# Nanobody substitutions against a bacterial SRPBCC domain-containing protein

The target, a bacterial SRPBCC domain-containing protein: MKNSHRNSALKIVRKFDVAPEKVFDAFTKPEAMRVWWTSDTEFDIDLKVGGQWTITREENDMTLTMTGEYLEVDPPHRLKYTIAMPQFSPNSDVIMIDIKPDRKGCVVTFVQTGKDIAAELHELPEGAVSESEKGWQQGFDLMAAAWKNKQE

The starting nanobody (VHH), numbered sequentially rather than by an antibody scheme: EVQLVESGGGLVQPGGSLRLSCAASGRSISRSILAWYRQAPGKGRELVAGIRAGGSTKYADSVKGRFTISRDNAKNTLYLQMNSLRPEDTAVYYCAALEWKGKLVLMGYGSDYDYWGQGTLVTVSS

Predicted structure:
Amino acid sequence: MKNSHRNSALKIVRKFDVAPEKVFDAFTKPEAMRVWWTSDTEFDIDLKVGGQWTITREENDMTLTMTGEYLEVDPPHRLKYTIAMPQFSPNSDVIMIDIKPDRKGCVVTFVQTGKDIAAELHELPEGAVSESEKGWQQGFDLMAAAWKNKQE
Amino acid sequence: EVQLVESGGGLVQPGGSLRLSCAASGRSISRSILAWYRQAPGKGRELVAGIRAGGSTKYADSVKGRFTISRDNAKNTLYLQMNSLRPEDTAVYYCAALEWKGKLVLMGYGSDYDYWGQGTLVTVSS
């Protein structure tokens, strides 16, 4: 049985030793986002239901854009938004982030659904980790590293 | 992994035309940003034209109206039609591809295109 042949969504579960508010801020506040995005990244965020968010990076002669609309904003526990990279695809996926307290920290559930992530997952060889998962996990690792240093 | 191979370069007189091809192998380029760059002797590499997965295009000012970038996803191939060629168009032309990687493309991991061809020389001379 192929584990990935019916999987059309990316799900990541991570545990962090920080309060839920720290994780929520890292997805929504530019100053907190800078710990896991490059220093030359620009953020334009209207954090409300129906508000638009845009993350842009200029690289040589390329403008790389990730953009979308907030669908649910319930700090510090839940964020849901659309996500698109128009230079690669006309489609939008949906990201849902749940942040639940767990002792002195939290457990984060990240889910991405939609045509783009489904197509990416269908193209994977068996046992491979998608590029999208690698990217989000790298972001989570950078957050964790930044928070570990500040706790001391 | 993607391999890119350019072809179609050569010697042409001013005012002439050439069509460059860039054949990709290994993986589909249908969801990639594709571009042509060129490098003249003693100069840096510069963007000539780019094409997004959805088909929208971008051109350097120096080639607008003379060059046309296109892609054929079924043949996994990128093209550059070069018309009204001038001596200053003389350069090695490279194709480049940036693959879909979700968020990774914005993490600074790919501060350049992921794959480059080896180049094809275009000489515009009387």
């Amino acid at each position: 049985m192929k584990n990935s042949h019916r999987n059309s969504a990316l799900k990541i579960v991570r545990k962090f030793d920080v309060a839920p508010e720290k994780v929520f801020d890292a997805f929504t506040k530019p100053e907190a986002m800078r710990v896991w995005w490059t220093s030359d990244t620009e953020f334009d965020i209207d954090l409300k239901v129906g508000g638009q968010w845009t993350i842009t990076r200029e690289e040589n002669d390329m403008t790389l854009t990730m953009t979308g609309e907030y669908l649910e904003v319930d700090p510090p526990h839940r964020l849901k938004y659309t996500i698109a990279m128009p230079q690669f695809s006309p489609n939008s996926d949906v990201i849902m982030i749940d942040i639940k307290p767990d002792r002195k920290g939290c457990v984060v559930t990240f889910v991405q659904t939609g045509k783009d992530i489904a197509a990416e997952l269908h193209e994977l060889p068996e046992g491979a980790v998608s590029e999208s998962e690698k990217g989000w996990q790298q972001g989570f690792d950078l957050m964790a590293a930044a928070w570990k240093n500040k706790q001391e | 992994e993607v391999q890119l191979v350019e072809s179609g370069g050569g010697l042409v007189q001013p005012g002439g035309s050439l069509r460059l091809s860039c054949a990709a192998s290994g993986r589909s380029i249908s969801r990639s940003i594709l571009a042509w760059y060129r490098q003249a002797p003693g100069k840096g590499r510069e963007l000539v034209a780019g094409i997004r997965a959805g088909g929208s295009t971008k051109y350097a000012d120096s080639v607008k109206g003379r060059f046309t970038i296109s892609r054929d996803n079924a043949k996994n191939t990128l093209y550059l039609q070069m018309n009204s060629l001038r001596p200053e168009d003389t350069a090695v032309y490279y194709c480049a591809a940036l693959e879909w990687k979700g968020k990774l493309v914005l993490m600074g991991y790919g501060s350049d295109y992921d794959y480059w061809g080896q180049g094809t020389l275009v000489t515009v001379s009387s």

Every structure and every verdict on binding here came from prediction, not measurement.

## CDR3 and CDR1

Round 1 made the substitution Lys101Asp in the binder's CDR3, and the model rated the variant less likely to bind than the start. Lys101 had only grazed the target's Glu131 and Ser132, and the variant could not be placed reliably. Putting a negative charge near Glu131 may have turned a weak attraction into repulsion.

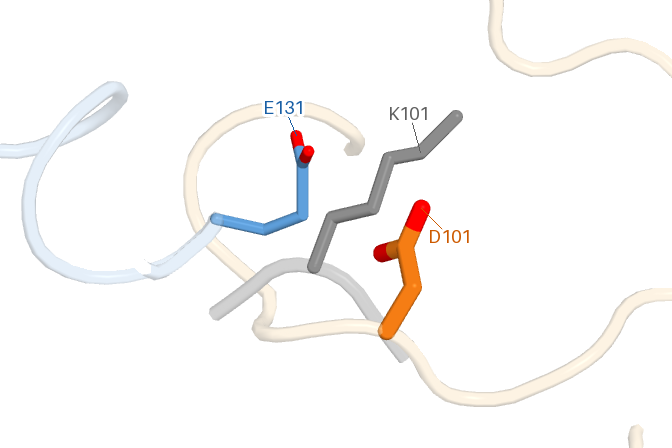
Lys101Asp beside target Glu131, with the old side chain in gray, the new one in orange and the target in blue. Each close-up shows one of several predicted models, with close polar atoms joined by dashes; some don't hold up in repeat predictions, and the text doesn't count them.

Round 2 tried Ser111Lys, further along CDR3, and left the predicted chance of binding about the same. Like the serine, the lysine rested against target Glu59. A backbone hydrogen bond to target Asn60 appeared, while binder Lys103 lost contact with target Trp36. A positive charge near Glu59 brought no evident benefit, and the start remained the running best.

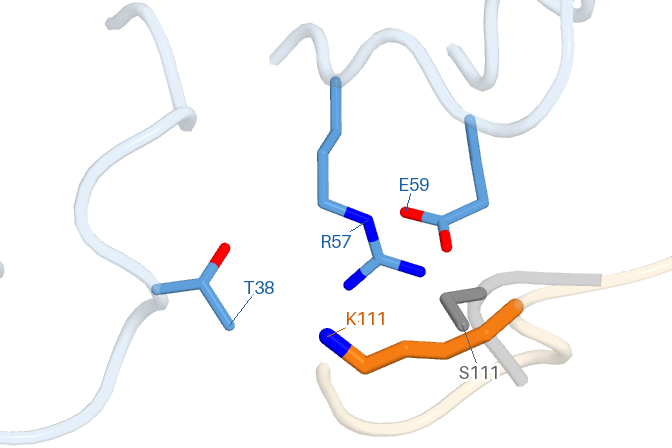
Ser111Lys with target Thr38, Arg57 and Glu59.

In round 3, Arg31Asn in CDR1 made binding less likely, by the model. Arg31 had donated a hydrogen bond to the backbone of Asp116, in a target helix. Asparagine can also donate such bonds but may have been too short to reach, although there was no dependable structure to check.

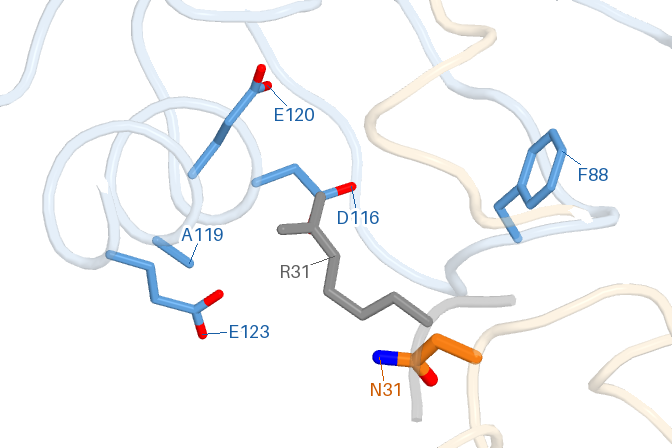
Arg31Asn with target Phe88, Asp116, Ala119 and Glu120.

Round 4 put Gly108Thr into CDR3, and the variant was computed to be about as likely to bind as the start. The glycine had brushed target Thr38 and Arg57, whereas the threonine brushed Gln138. Binder Lys103 also lost its hydrogen bond to the backbone of target Gly135. The added side chain seemed tolerated, but it was not carried forward.

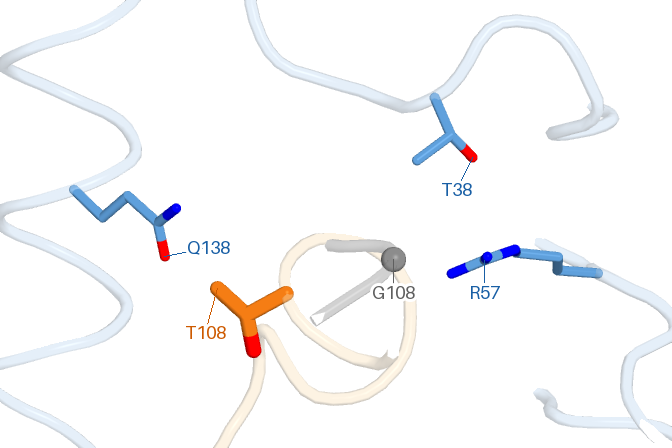
Gly108Thr with target Thr38, Arg57 and Gln138.

With Trp100Ile in CDR3, round 5 gave a design the model found less likely to bind. Trp100 had lain against the target's Met85, Phe88, Asp116 and Glu120, and hydrogen-bonded to Glu120. The variant's placement was uncertain, but isoleucine has neither the broad ring nor the ring NH of tryptophan, so it probably could not replace either role.

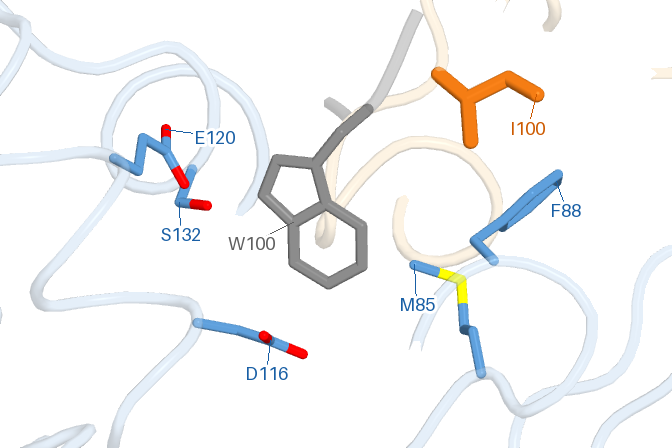
Trp100Ile with target Met85, Phe88, Asp116 and Glu120.

Round 6 paired Arg31Gln in CDR1 with Gly102Ala in CDR3, and the predicted likelihood of binding fell. In the start, Arg31 had bonded to the backbone of target Asp116, and Gly102 had sat just within reach of target Met85 and Ser132. No trustworthy complex emerged, so the cost could have come from losing the arginine, restricting the CDR3 backbone, or both.

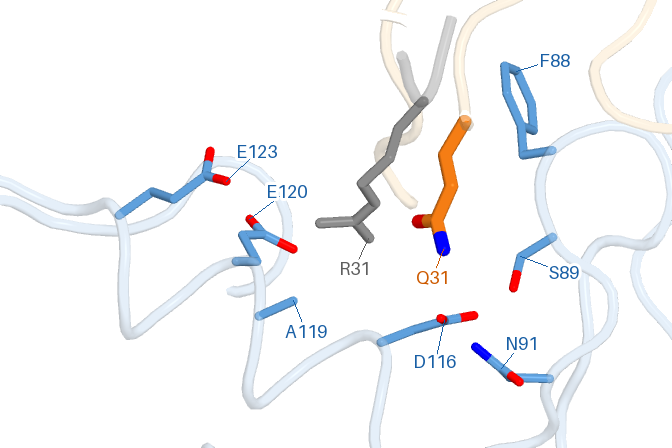
Arg31Gln with target Phe88, Ser89, Asp116 and Glu120.

Round 7 tested Arg31Leu alone, which the model also judged less likely to bind. A leucine side chain cannot hydrogen-bond to target Asp116, and the binding geometry was again unresolved. All three replacements at this position were shorter and uncharged, which suggested that arginine's reach or charge suited the target's acidic stretch around Asp116 and Glu120.

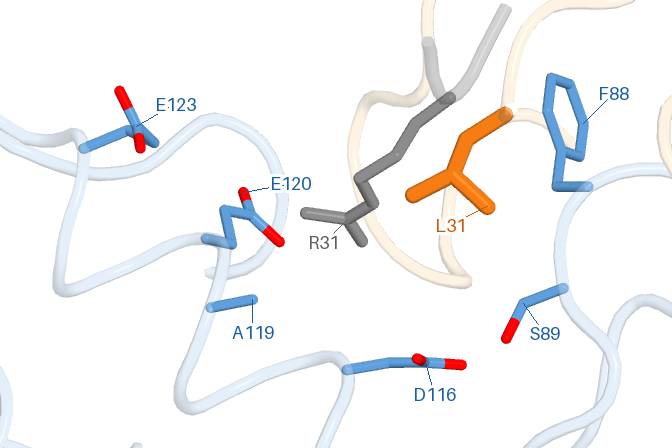
Arg31Leu with target Phe88, Asp116, Glu120 and Glu123.

Round 8 combined Ile33Asn in CDR1 with Lys58Leu in CDR2, and binding was predicted to be less likely. Ile33 had packed against the target's loop residues Gln87 and Phe88, while Lys58 had hydrogen-bonded to the backbone of target Asp61. One substitution made a hydrophobic contact residue polar and the other removed a donor. Either could have mattered, and the model offered no firm arrangement to inspect. The start was still the running best.

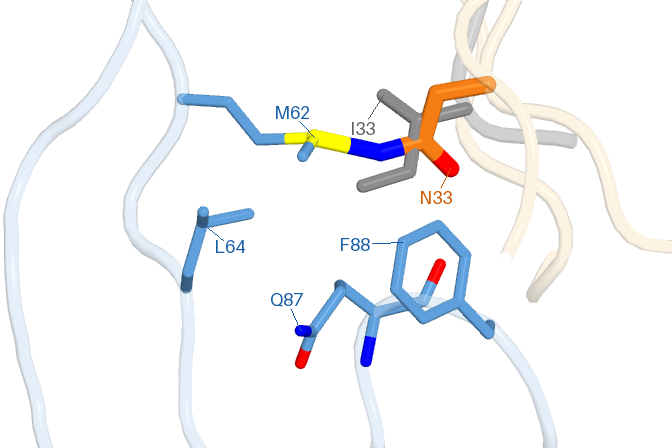
Ile33Asn with target Met62, Leu64, Gln87 and Phe88.

## The target's Gly135 helix and Gln87 loop

Round 9 introduced Lys103Pro in CDR3, which made the design more likely to bind, by the model. The lysine had touched target Trp36, Trp37, Gly135 and Trp136 and hydrogen-bonded to the Gly135 backbone. Proline gave up that bond and sat along the target helix at Ser132, Gly135 and Trp136, while binder Met107 gained contact with Gly135. Its compact ring may have steadied the loop or avoided burying a charge against a largely nonpolar surface. This variant became the running best.

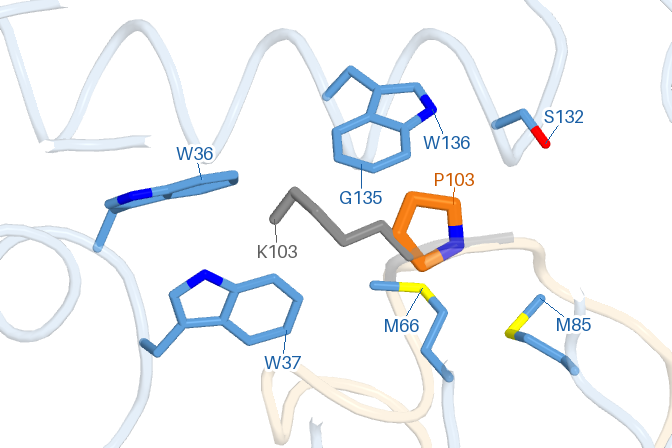
Lys103Pro with target Trp36, Trp37, Ser132, Gly135 and Trp136.

Round 10 added Arg52Asp in CDR2, and the model rated the result far more likely to bind. In the running best, Arg52 had leaned on target Gln87 and hydrogen-bonded to the backbone of target Thr63. Aspartate kept only the Gln87 contact, so the contacts did not explain the gain. A shorter side chain or the reversed charge may have suited the site. The new running best carried both Pro103 and Asp52.

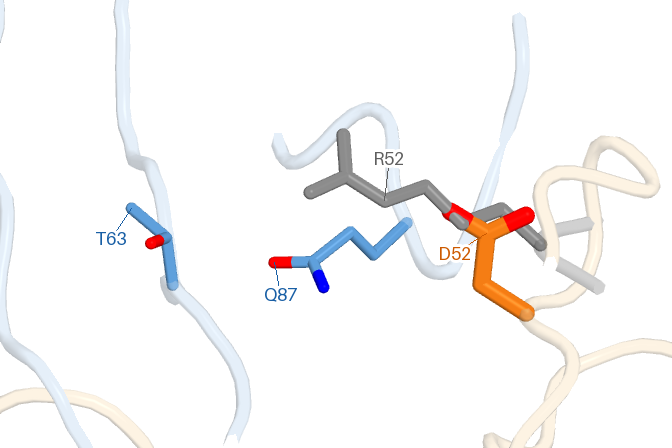
Arg52Asp with target Thr63 and Gln87.

In round 11, Gly102Arg in CDR3 lowered the modelled likelihood of binding. The glycine's faint contacts with target Met85 and Ser132 gave way to an equally faint one with Glu131, and the interface shifted. Binder Tyr37 gained a hydrogen bond to the backbone of target Asn60, and binder Met107 and Tyr109 engaged target Thr38. However, binder Val105, Leu106 and Ser111 lost their respective contacts with target Phe88, Ile55 and Arg57. The bulky arginine probably pushed the loop out of a better fit.

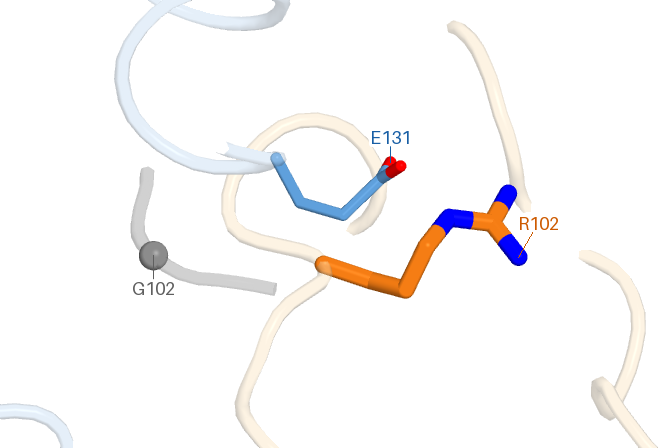
Gly102Arg near target Glu131, with the old binder laid onto the new pose.

Round 12 made Ala53Ile in CDR2 together with Gly102Thr in CDR3, and the pair was far less likely to bind in the prediction. Ile53 kept alanine's backbone-to-backbone hydrogen bond with target Gln87 and extended its packing from Phe88 to Gln87 and Ser89. Thr102 only skimmed target Met85, Glu120 and Ser132.

Binder Val105 and Leu106 again lost target Phe88 and Ile55, and binder Ser111 lost its hydrogen bond to target Glu59. The echo of round 11 hinted that a side chain at position 102 disturbed CDR3, though Ile53 could have shared the blame.

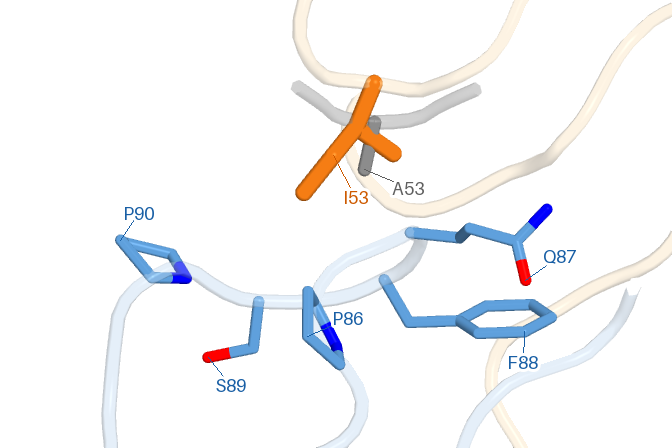
Ala53Ile with target Pro86, Gln87, Phe88, Ser89 and Pro90.

## The target's Arg57 strand and neighboring surfaces

Round 13 joined Asp52Leu in CDR2 to Ser111Lys in CDR3, and by the model this design was far less likely to bind than the running best. Leu52 still touched target Gln87, as the aspartate had. Ser111 had been hydrogen-bonding to target Arg57 and Glu59, whereas lysine lost both bonds and brought its positive charge close to Arg57. Binder Val105 also came away from target Leu64.

Ser111Lys had been harmless in round 2, but the serine had not formed those bonds in the start. The drop therefore could not be assigned to Leu52 alone.

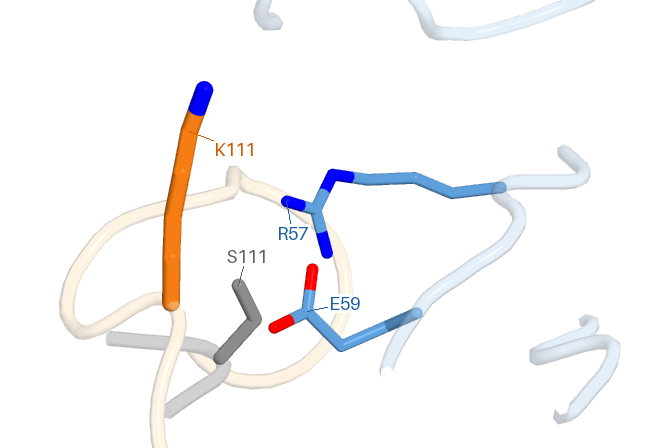
Ser111Lys with target Arg57 and Glu59, the old binder superimposed on the new pose.

Round 14 tried Leu104Thr in CDR3, and the computed likelihood of binding was essentially unchanged. Leucine had rested on target Gly135, while threonine made only glancing contact with Glu131 and Gly135. That packing apparently contributed little, and the running best kept its leucine.

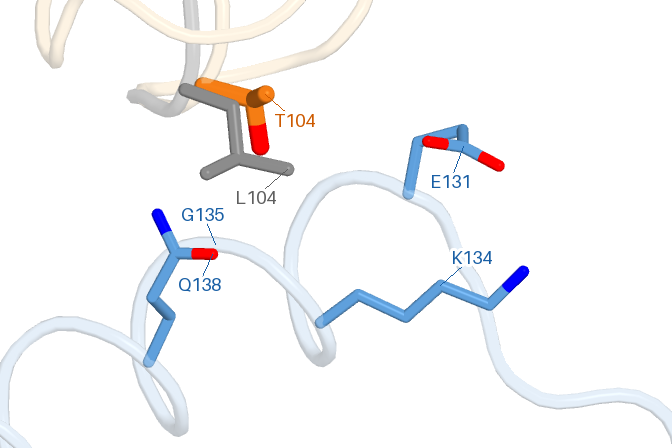
Leu104Thr with target Glu131, Lys134, Gly135 and Gln138.

Leu106Asp, the CDR3 substitution in round 15, left the design less likely to bind according to the model. Leu106 had nestled among target Trp37 and the strand residues Ile55, Leu64, Thr65 and Met66. Aspartate held no consistent contact there. Binder Met107 picked up target Leu64, but binder Pro103 lost target Gly135, and binder Val105 lost target Leu64 and Phe88. Stripping water from a carboxylate is costly, which probably kept it off this hydrophobic patch.

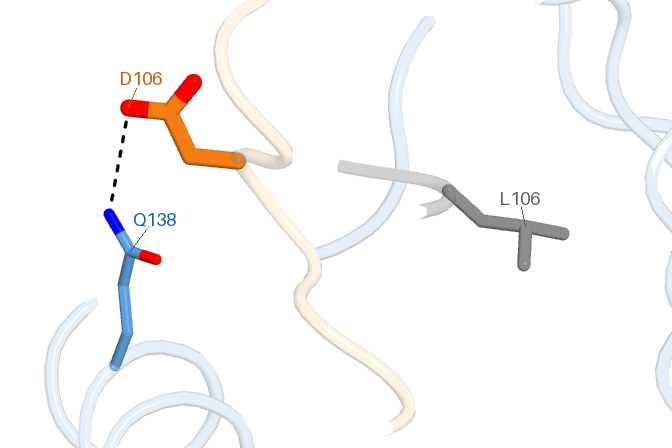
Leu106Asp with target Gln138, the old binder overlaid on the new pose.

Round 16 changed two CDR3 neighbors, Asp112Val and Tyr113Phe, and the model found the design more likely to bind. Asp112 had sat near another negative charge, target Glu59, whereas valine packed against Glu59 and Leu64. Phe113 kept the tyrosine's contact with target Met62.

Nearby, binder Leu98 gained target Leu64 as binder Val105 lost it. Binder Leu106 exchanged target Thr65 for Thr56 and Arg57, and binder Ser111 lost its bond to Arg57. Relief of charge repulsion was a plausible cause, but neither substitution was tested alone. Both were carried forward.

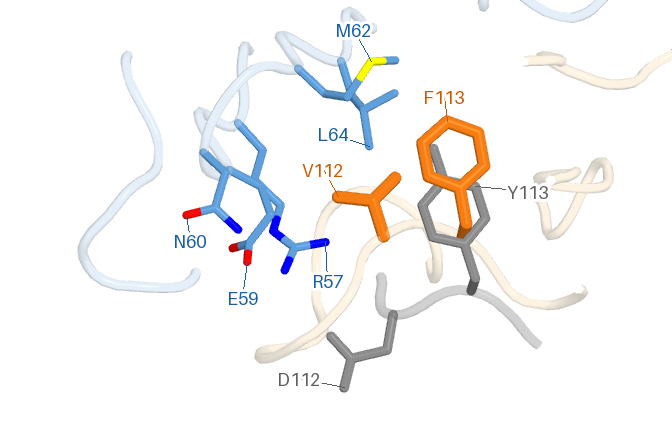
Asp112Val and Tyr113Phe with target Arg57, Glu59, Met62 and Leu64.

## The whole interface

The best design overall carried Arg52Asp, Lys103Pro, Asp112Val and Tyr113Phe. By the model it was far more likely to bind than the start, and its interface was predicted with confidence.

Its sequence: EVQLVESGGGLVQPGGSLRLSCAASGRSISRSILAWYRQAPGKGRELVAGIDAGGSTKYADSVKGRFTISRDNAKNTLYLQMNSLRPEDTAVYYCAALEWKGPLVLMGYGSVFDYWGQGTLVTVSS

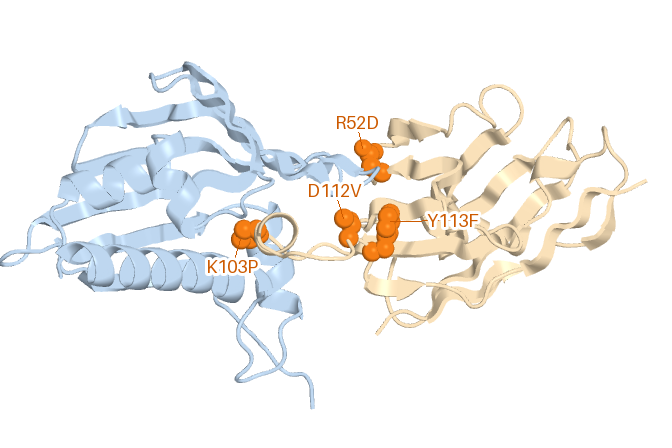
The final complex, with the target in pale blue, the binder in pale orange and the side chains that differ from the start as orange spheres.

Against this target, the predictions favored a largely hydrophobic CDR3. Its best-supported anchors were a large aromatic at binder position 100, against target Met85 and Phe88, and an aliphatic side chain at 106, against target Trp37, Ile55, Leu64 and Met66. Proline was preferred to lysine at binder position 103, while 104 tolerated threonine. The binder's Val112 and Phe113 were favored as a pair over target Glu59, Met62 and Leu64.

Outside CDR3, the model strongly preferred aspartate to arginine at binder position 52. Binder Ile33 and Ala53 met the target's Gln87 and Phe88, and binder Tyr37, Leu47 and Lys58 held target Asp61, though none of these five was tested alone. Binder Arg31 outperformed its replacements in the starting design, even though it was not among the final contacts.

The predictions argued against an acidic residue at binder position 101 or 106, a side chain in place of Gly102, and the loss of the ring at 100. More tentatively, they disfavored like charges beside the target's Arg57 and Glu59.